# Mutational analysis of a minibinder against Ala-tRNA(Pro) hydrolase

The binding site on Ala-tRNA(Pro) hydrolase from Phyllobacterium sp. YR620 posed a problem of mixed chemistry. Aromatic rings and prolines, many of them in loops, lay among charged side chains and backbone groups, so a binder had to cover nonpolar surface without leaving polar atoms unpaired. Variants of a 67-residue minibinder were each built on the current lead and compared with it. All structures and effects on binding were computed with a structure prediction model, and none was measured.

Target sequence: MPKTFDELLQFLDELNIEISTIRHAPVFTVGEAQDLRGQIPGAHTKNLFLKDKKDNFFLVTVDEEAEVDLKTIHSKIGAASRVSFGKPEKLLEYLGLTPGAVSVFGVINDDQHQVRVVLDEGLMQHDTINAHPLSNDATSSIIRDDLLTFLKATGHDPLILKIDGSVPN

Starting binder: MSLKEQAEKIREELMEFAEENDADPLIYKGEMELFFYDEDLDEKKKKKIRKEWKELQDKLEKVLKKQ

Computed backbone of the complex, before any changes:
């Protein structure tokens, strides 16, 4: 069974990682997203669950306003082909998530390490990272180094590289 | 029904619409746009679904502006 928010909190607590969480309505408009960004400090993320034609799966975490070039990202992340979005069935199977709630925290469910985590290097310049804590009606803030500790504890060694196409080389 | 209840109902419609169309809402270039899991989905069909999505978003925005 997918882990709950409380189970995520317990996992983080066992690692001595403290997060703060703000509950809110699920966000469906850019105006609502902008309001949350004004209320919650730190970098706000979006998460792309991607696959290649050989069924290698990737979770790409970037700033919510980042521009990700899906036509070319495969060469950067080491995918075997151009990528597409992973289907909801695989999202649920590997990460215990549904569309709208995709987040880096979902890797707590990836017991078999089916998903390669990719983090945008620009995102990782921020001290605090904001992401959904396994549901779309909350946002949790985590210290950048604690996020890396969490990923390692789940058995994920993230690939950190430039993804955001809106940032010049 | 109250404005809060109206907004909640429209959010349920938005979530159901995304799920029914196998799509994920993501911010892209100043919009909360639907990205489809079916890579072979026709572009004309994507455009039609995105238009209906935008209409639901506009309905929600109207209710939120009244609050």
């Amino acid at each position: 069974m997918p882990k709950t928010f409380d189970e995520l909190l317990q996992f983080l607590d066992e690692l001595n990682i403290e997060i703060s969480t703000i509950r809110h309505a699920p966000v469906f408009t850019v105006g609502e997203a902008q309001d949350l960004r004004g209320q919650i400090p730190g970098a706000h993320t979006k998460n792309l669950f991607l696959k290649d034609k050989k069924d290698n799966f990737f979770l790409v975490t970037v700033d919510e306003e980042a521009e990700v070039d899906l036509k070319t990202i495969h060469s950067k992340i080491g995918a075997a082909s151009r990528v597409s979005f992973g289907k909801p069935e695989k999202l649920l199977e590997y990460l215990g998530l549904t569309p709208g709630a995709v987040s880096v925290f979902g890797v707590i469910n990836d017991d078999q390490h089916q998903v390669r985590v990719v983090l945008d290097e620009g995102l990782m310049q921020h001290d605090t990272i904001n992401a959904h804590p396994l549901s779309n009606d909350a946002t949790s803030s985590i210290i950048r180094d604690d996020l890396l500790t969490f990923l390692k504890a789940t058995g994920h060694d993230p690939l950190i590289l430039k993804i955001d196409g809106s940032v010049p080389n | 029904m109250s404005l809060k209840e109206q907004a909640e109902k429209i959010r349920e419609e938005l979530m159901e619409f995304a799920e029914e169309n196998d799509a994920d809402p993501l911010i892209y270039k100043g919009e909360m746009e639907l990205f489809f899991y079916d890579e072979d989905l026709d572009e004309k069909k994507k455009k039609k679904i995105r238009k209906e999505w935008k209409e639901l978003q506009d309905k929600l925005e109207k209710v939120l502006k009244k609050q």

The binder faced the target with two helices, two strands and their connecting loops.

## Phe36Met, Tyr37His and Leu60Thr

Binder Tyr37, in a loop, lay against target Phe85, Pro88 and Pro99. Phe36 in strand 2 grazed target Phe85, and Leu60 in helix 2 grazed target Phe28, Thr29 and Glu32. With all three mutated, predicted affinity was far lower, and the binder could not be placed reliably. The smaller, more polar histidine may have covered the prolines poorly, although no mutation was isolated.

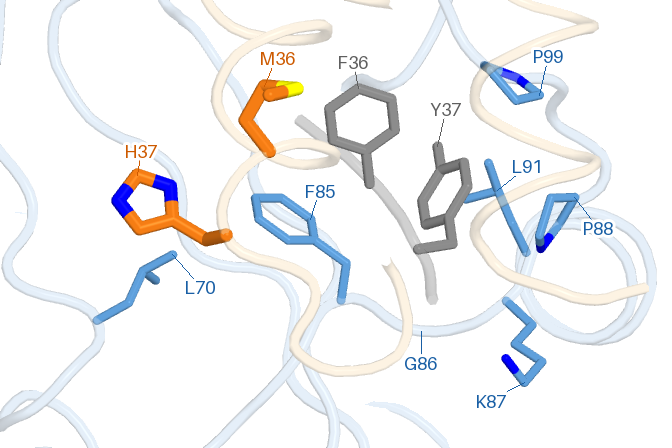
Tyr37His and Phe36Met, overlaid on the earlier pose near target Phe85, Pro88 and Pro99, with old side chains gray, new ones orange and target residues blue. Dashes in these pictures mark polar contacts in a single prediction; the text goes by what most predictions agree on, which may be fewer bonds.

## Leu14Arg

Leu14, in binder helix 1, rested on the ring of target Phe28. The arginine variant scored far below the current lead and had no well-defined binding mode. A charge was probably hard to accommodate in this nonpolar contact.

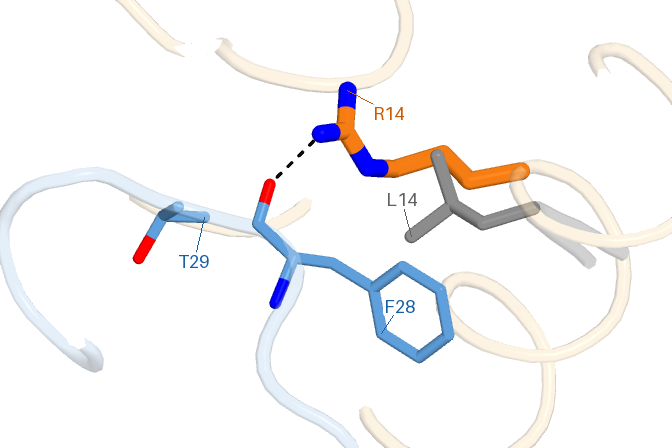
Leu14Arg beside target Phe28 and Thr29.

## Arg11Asp, Asp22Ser and Glu61Arg

Arg11 in helix 1 contacted target Ala25 and Phe28, hydrogen-bonded to the Pro26 backbone and formed a salt bridge with Glu32. Binder Asp22 had no persistent partner, and Glu61 touched target Thr29. The modelled interface deteriorated sharply, leaving the geometry uncertain. Aspartate at position 11 would face a like charge and could not donate the hydrogen bond, which made it a plausible but unproven cause.

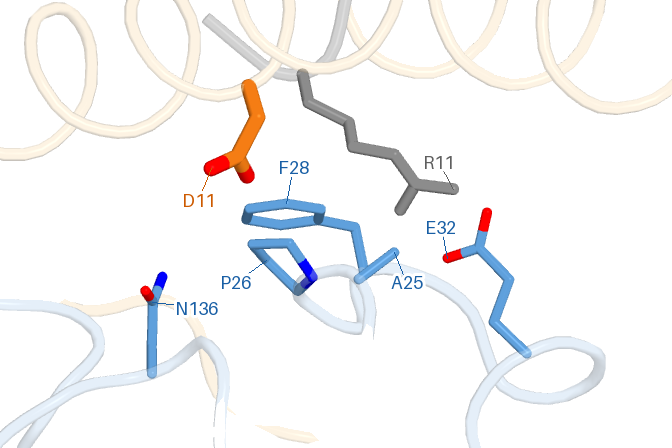
Arg11Asp among target Ala25, Pro26, Phe28 and Glu32.

## Leu14Met

Here the leucine against target Phe28 became a more flexible, unbranched hydrophobic residue. Predicted affinity was much lower. Met14 nevertheless kept the contact, and binder Pro25 also reached the same ring, so the contacts did not explain the loss.

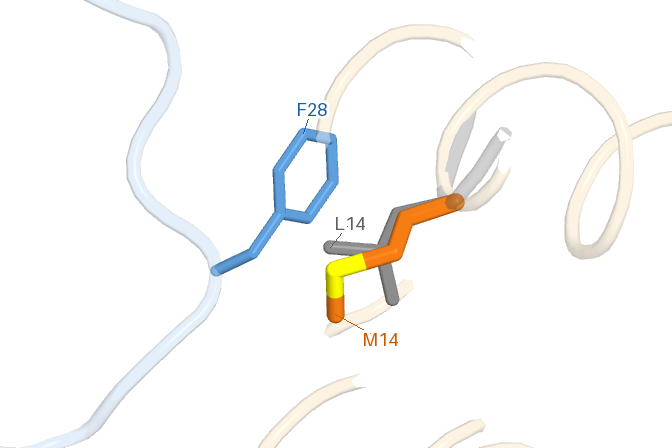
Leu14Met next to target Phe28.

## Leu60Asn

Binder Leu60 only brushed target Phe28, Thr29 and Glu32. Its replacement by asparagine was expected to reduce affinity greatly. Asn60 made no lasting contact, binder Pro25 met target Phe28, and binder Arg11 lost its hydrogen bond to target Pro26. The leucine may have helped to position neighbouring interface residues.

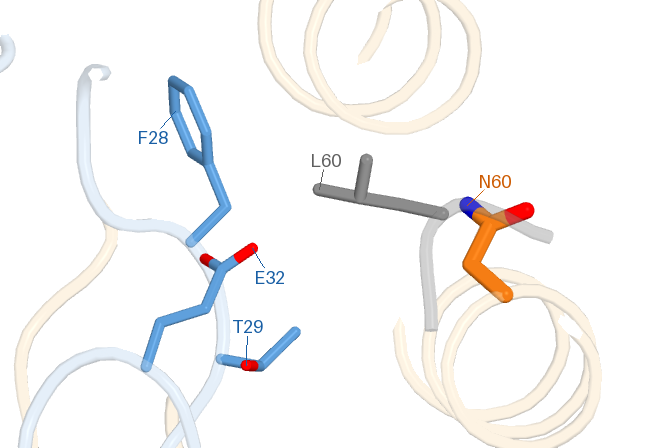
Leu60Asn near target Phe28, Thr29 and Glu32.

## Leu26Val, Met32Ser and Leu60Ala

Leu26 in strand 1 touched target Phe85, Met32 in strand 2 covered target Val27, Phe28 and Thr29, and Leu60 sat at the margin. The variant with all three shortened scored far below the current lead, and no dependable complex emerged. The combined loss of nonpolar bulk was a likely reason.

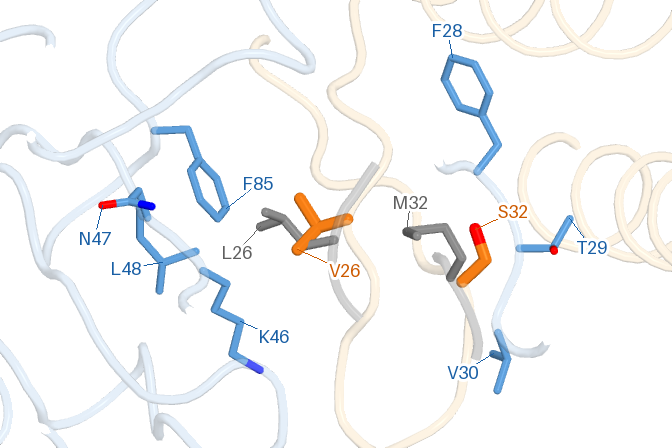
Met32Ser and Leu26Val with target Phe28, Thr29, Val30, Leu48 and Phe85.

## Asp22Arg and Asp24Glu

Binder Asp22 lay in a loop without a regular target contact. Asp24, in strand 1, touched target Pro99 and hydrogen-bonded to the Gly100 backbone. With both mutations predicted affinity was higher, and the variant became the current lead.

Arg22 lay against target Pro88 and formed a salt bridge with Glu89, although it also approached the like charge of Lys87. Glu24 preserved the aspartate's interactions, and binder Leu26 gained target Leu48. The new ion pair offered a reasonable explanation, but neither mutation was tested alone.

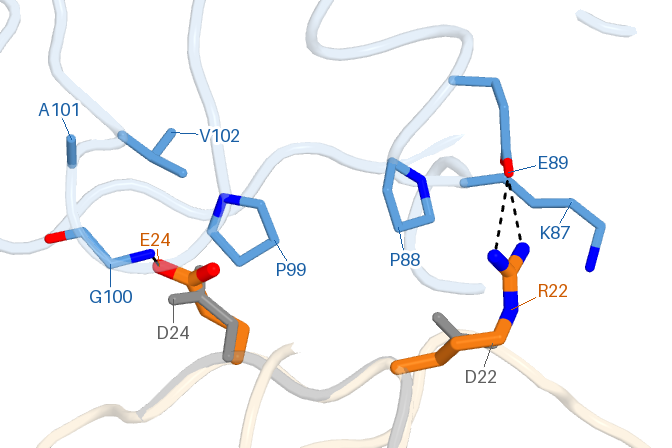
Asp22Arg and Asp24Glu near target Lys87, Pro88, Glu89, Pro99 and Gly100.

## Arg11Lys, Lys29Ile and Phe36Trp

Binder Arg11 linked the target's Pro26 backbone and Glu32, whereas Lys29 and Phe36 made only glancing contact with target Glu67 and Phe85, respectively. The triple mutation was expected to reduce affinity severely, and its placement was unresolved. Lysine retains the charge but lacks the broad guanidinium group that can serve several acceptors at once. Either accompanying mutation could also have been responsible.

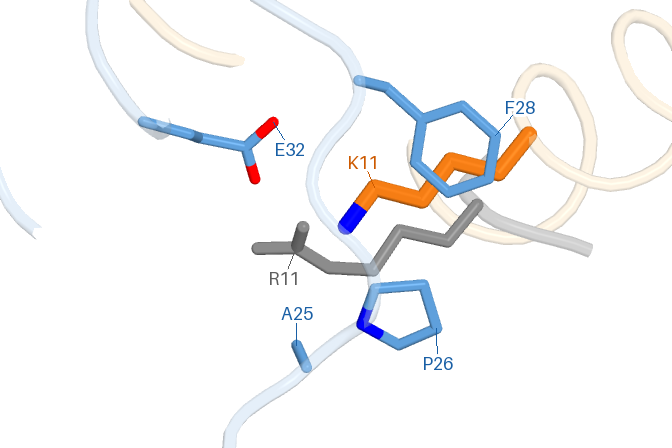
Arg11Lys beside target Ala25, Pro26, Phe28 and Glu32.

## Phe35Ala

Phe35, in binder strand 2, leaned on target Phe85. Removing its ring left predicted affinity essentially unchanged, and the current lead was kept. Ala35 still touched Phe85, while binder Pro25 and Leu26 lost target Gly100 and Leu48, respectively. The ring apparently contributed little.

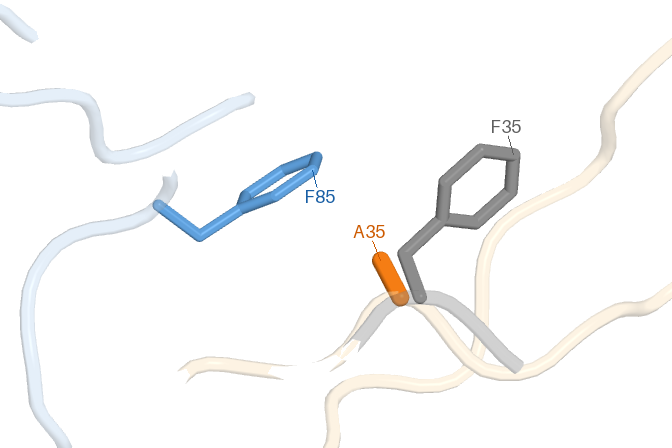
Phe35Ala next to target Phe85.

## Met15Gln

Met15 in helix 1 was another of the binder residues bordering target Phe28. With glutamine there, the modelled interface improved, and the mutation was carried forward. Gln15 retained the ring contact and added hydrogen bonds to the target's Pro99 backbone and Asn136. Glutamine has a reach similar to methionine's, and its terminal amide probably satisfied polar groups that the thioether could not.

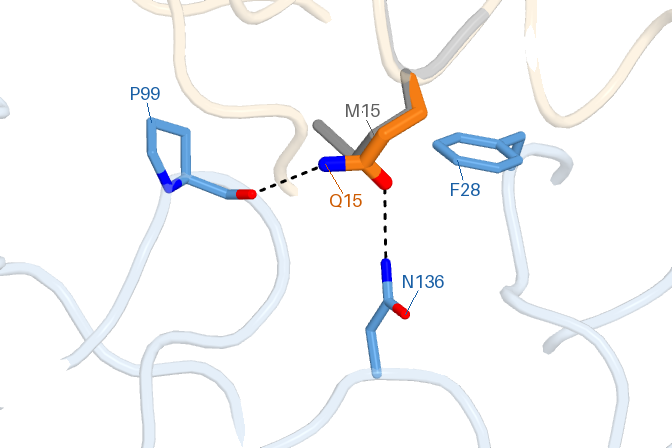
Met15Gln among target Phe28, Pro99 and Asn136.

## Pro25Tyr

Pro25, in binder strand 1, sat against target Gly100. The tyrosine variant scored far below the current lead, with no trustworthy docking arrangement. A large ring may not have fitted so near the target backbone, or the strand may have depended on proline's conformational restraint.

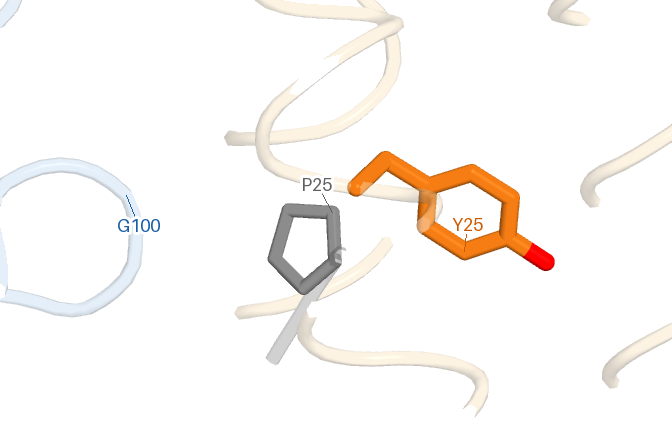
Pro25Tyr beside target Gly100.

## Leu14Met, Ala18Ile and Met32Ile

Binder Leu14 contacted target Phe28, Ala18 in the same helix had no stable partner, and Met32 spanned target Val27 to Thr29. Together the mutations were expected to enhance affinity, and all three entered the current lead.

Met14 stayed on Phe28, Ile18 reached target Pro99, and Ile32 extended its coverage to target Val30. Binder Glu19 also gained target Pro99, and Glu24 gained target Val102. Additional nonpolar burial probably helped. Because Leu14Met alone had been strongly unfavorable in an earlier background, it was either outweighed here or accommodated by the intervening and accompanying changes.

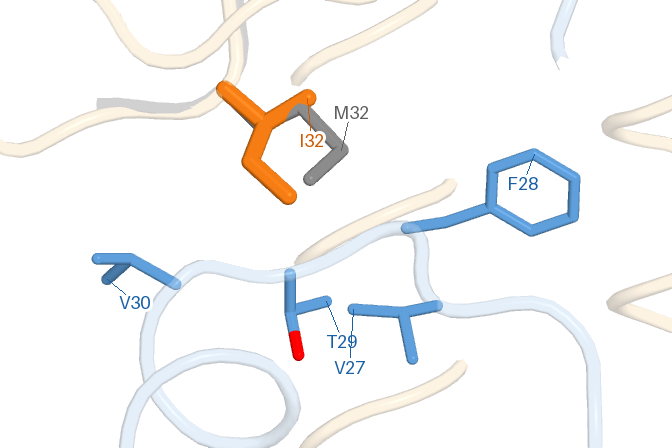
Met32Ile against target Val27, Phe28, Thr29 and Val30.

## Leu60Phe

In the current lead, Leu60 lightly touched target Thr29 and Glu32. Phenylalanine gave a lower predicted affinity. Phe60 engaged both residues more fully, but binder Gln15 lost its hydrogen bond to target Pro99, Ile18 moved from that proline to target Phe28, and Glu19 also lost the proline. The added bulk seemed to shift the binder, trading contacts across the site for a local gain.

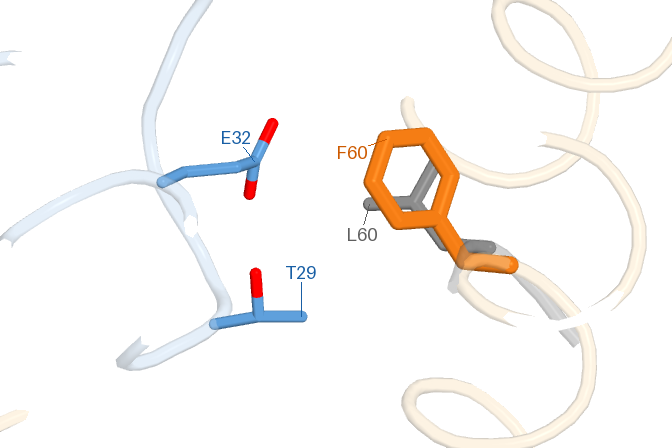
Leu60Phe near target Thr29 and Glu32.

## Ile27Tyr, Tyr37Gln and Trp53Tyr

Ile27 in strand 1 formed a backbone hydrogen bond with target Lys46 and touched Glu64. Binder Tyr37 covered target Phe85 to Pro88 as well as Pro99, and Trp53 in helix 2 abutted target Phe28. The modelled interface deteriorated markedly.

Tyr27 now met target Phe28, Pro99 and Gly100, Gln37 hydrogen-bonded to the backbone of target Val68 and Leu70, and Tyr53 scarcely reached Phe28. Binder Arg11, Ile18 and Glu24 lost contacts too. These different partners suggested a rearranged binding mode, attributable only to the combination.

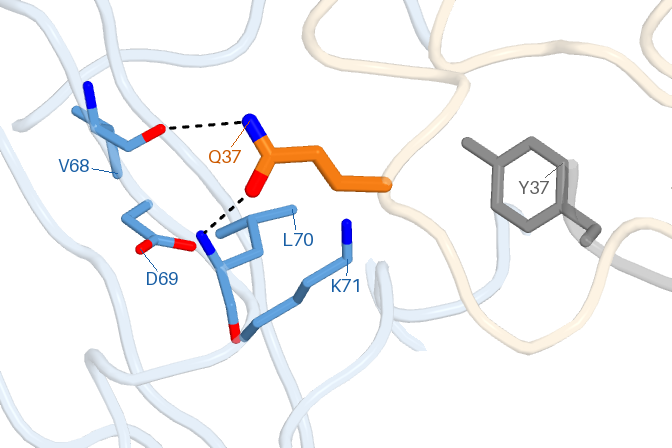
Tyr37Gln near target Val68, Asp69, Leu70 and Lys71, with the old binder superimposed on the new pose.

## Arg11Ile, Arg22Leu and Trp53Val

Binder Arg11 and Arg22 formed salt bridges with target Glu32 and Glu89, respectively, and Trp53 flanked target Phe28. With aliphatic residues at all three positions, predicted affinity was far lower and the model settled on no clear orientation. Removing both ion pairs and a large ring probably left too little to anchor the binder.

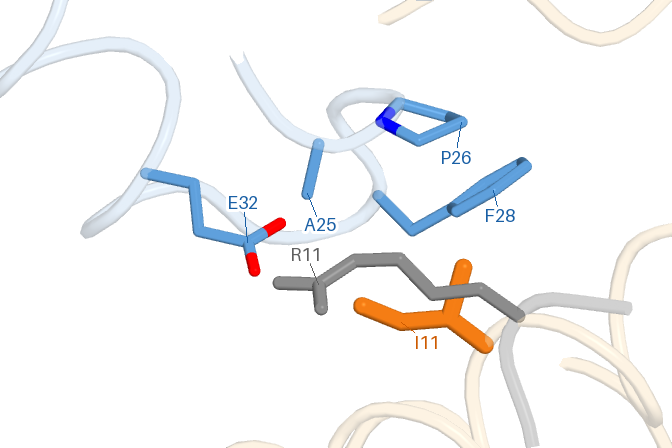
Arg11Ile among target Ala25, Pro26, Phe28 and Glu32.

## Ile32Met and Phe35Val

Binder Ile32 covered target Val27 to Val30, and Phe35 touched target Phe85. This variant scored about level with the current lead and was not adopted. Met32 gave up Val30, while Val35 still reached Phe85. Position 32 appeared to accept either hydrophobic residue, which suggested that Met32Ile alone had not driven the earlier gain.

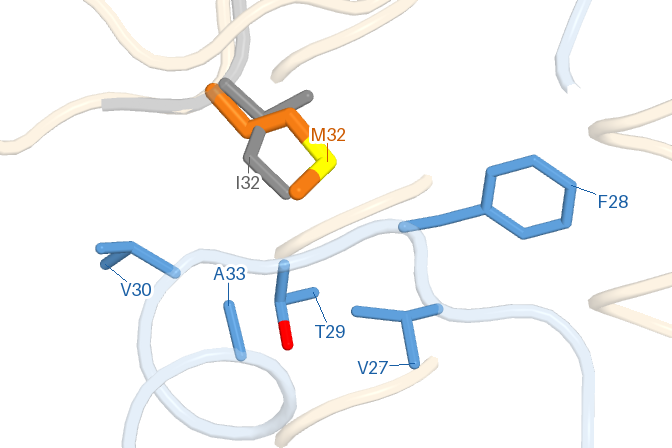
Ile32Met beside target Val27, Phe28, Thr29 and Val30.

## Glu24Lys and Pro25Asn

Binder Glu24 contacted target Pro99 and Val102 and hydrogen-bonded to the backbone of Gly100, which binder Pro25 also touched. Mutating the pair was expected to reduce affinity. Lys24 lay against target Phe85 instead, Asn25 skimmed target Val27 and Phe28, and binder Gln15 lost its hydrogen bonds. Lysine cannot replace a carboxylate as an acceptor, which, together with removal of the proline, may have loosened the hold on this target loop.

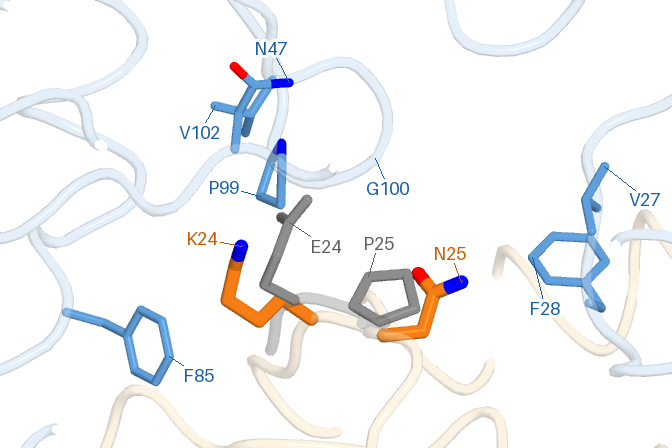
Glu24Lys and Pro25Asn near target Val27, Phe28, Phe85, Pro99 and Gly100.

## Lys4Glu and Phe35Ala

Lys4 in helix 1 had no consistent target contact, and Phe35 adjoined target Phe85. The modelled interface neither improved nor deteriorated appreciably, so the current lead stood. Glu4 also lacked a partner, and Ala35 kept its contact, although binder Leu26 again lost target Leu48. Both positions appeared tolerant.

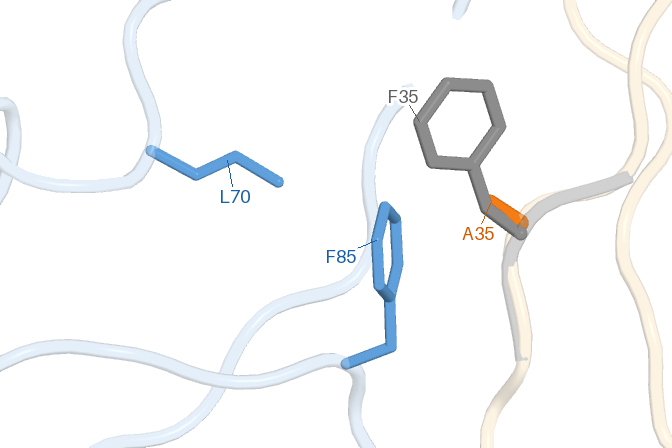
Phe35Ala near target Leu70 and Phe85.

## Final design and requirements of the site

The best design carried Leu14Met, Met15Gln, Ala18Ile, Asp22Arg, Asp24Glu and Met32Ile. It scored far above the starting binder, and its interface was predicted with confidence.

Final binder: MSLKEQAEKIREEMQEFIEENRAEPLIYKGEIELFFYDEDLDEKKKKKIRKEWKELQDKLEKVLKKQ

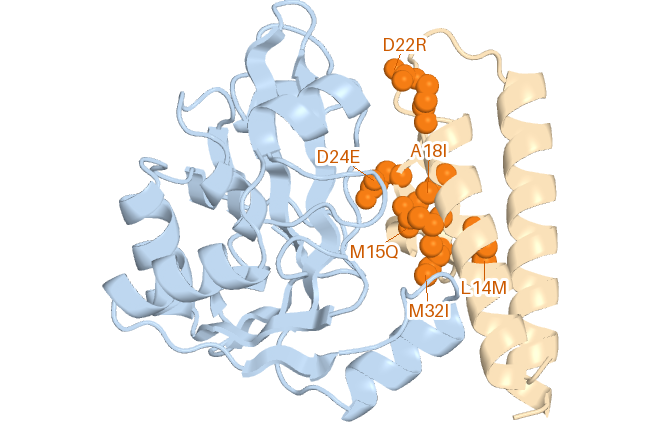
The final complex, with the target pale blue, the binder pale orange and side chains that differ from the start shown as orange spheres.

The predictions favored nonpolar cover over two target regions. Phe28 and its neighbours were enclosed by binder Met14, Trp53 and isoleucine or methionine at position 32. The surface formed by target Phe85, Pro88 and Pro99 was covered by binder Tyr37, assisted by Leu26 and Ile18. Binder position 35 accepted phenylalanine, valine or alanine.

Around these patches, the predictions favored polar residues with matched partners. Binder Arg11 paired with target Glu32 and the Pro26 backbone, Arg22 with target Glu89, and an acid at position 24 with the target's Gly100 backbone. Binder Gln15 had the most direct support, since it alone raised predicted affinity, while bridging target Pro99 and Asn136. Binder Ile27 and Gln57 added hydrogen bonds to the target backbone, and Asp38 and Glu39 paired with target Lys87 and Lys51.

Single mutations argued against arginine at binder position 14, methionine there without the other changes, tyrosine in place of Pro25, and either asparagine or phenylalanine in place of Leu60. Every variant that replaced Arg11, Tyr37 or Trp53 also scored far lower, always in combination with other mutations, so the predictions favored keeping those residues without establishing what each contributed.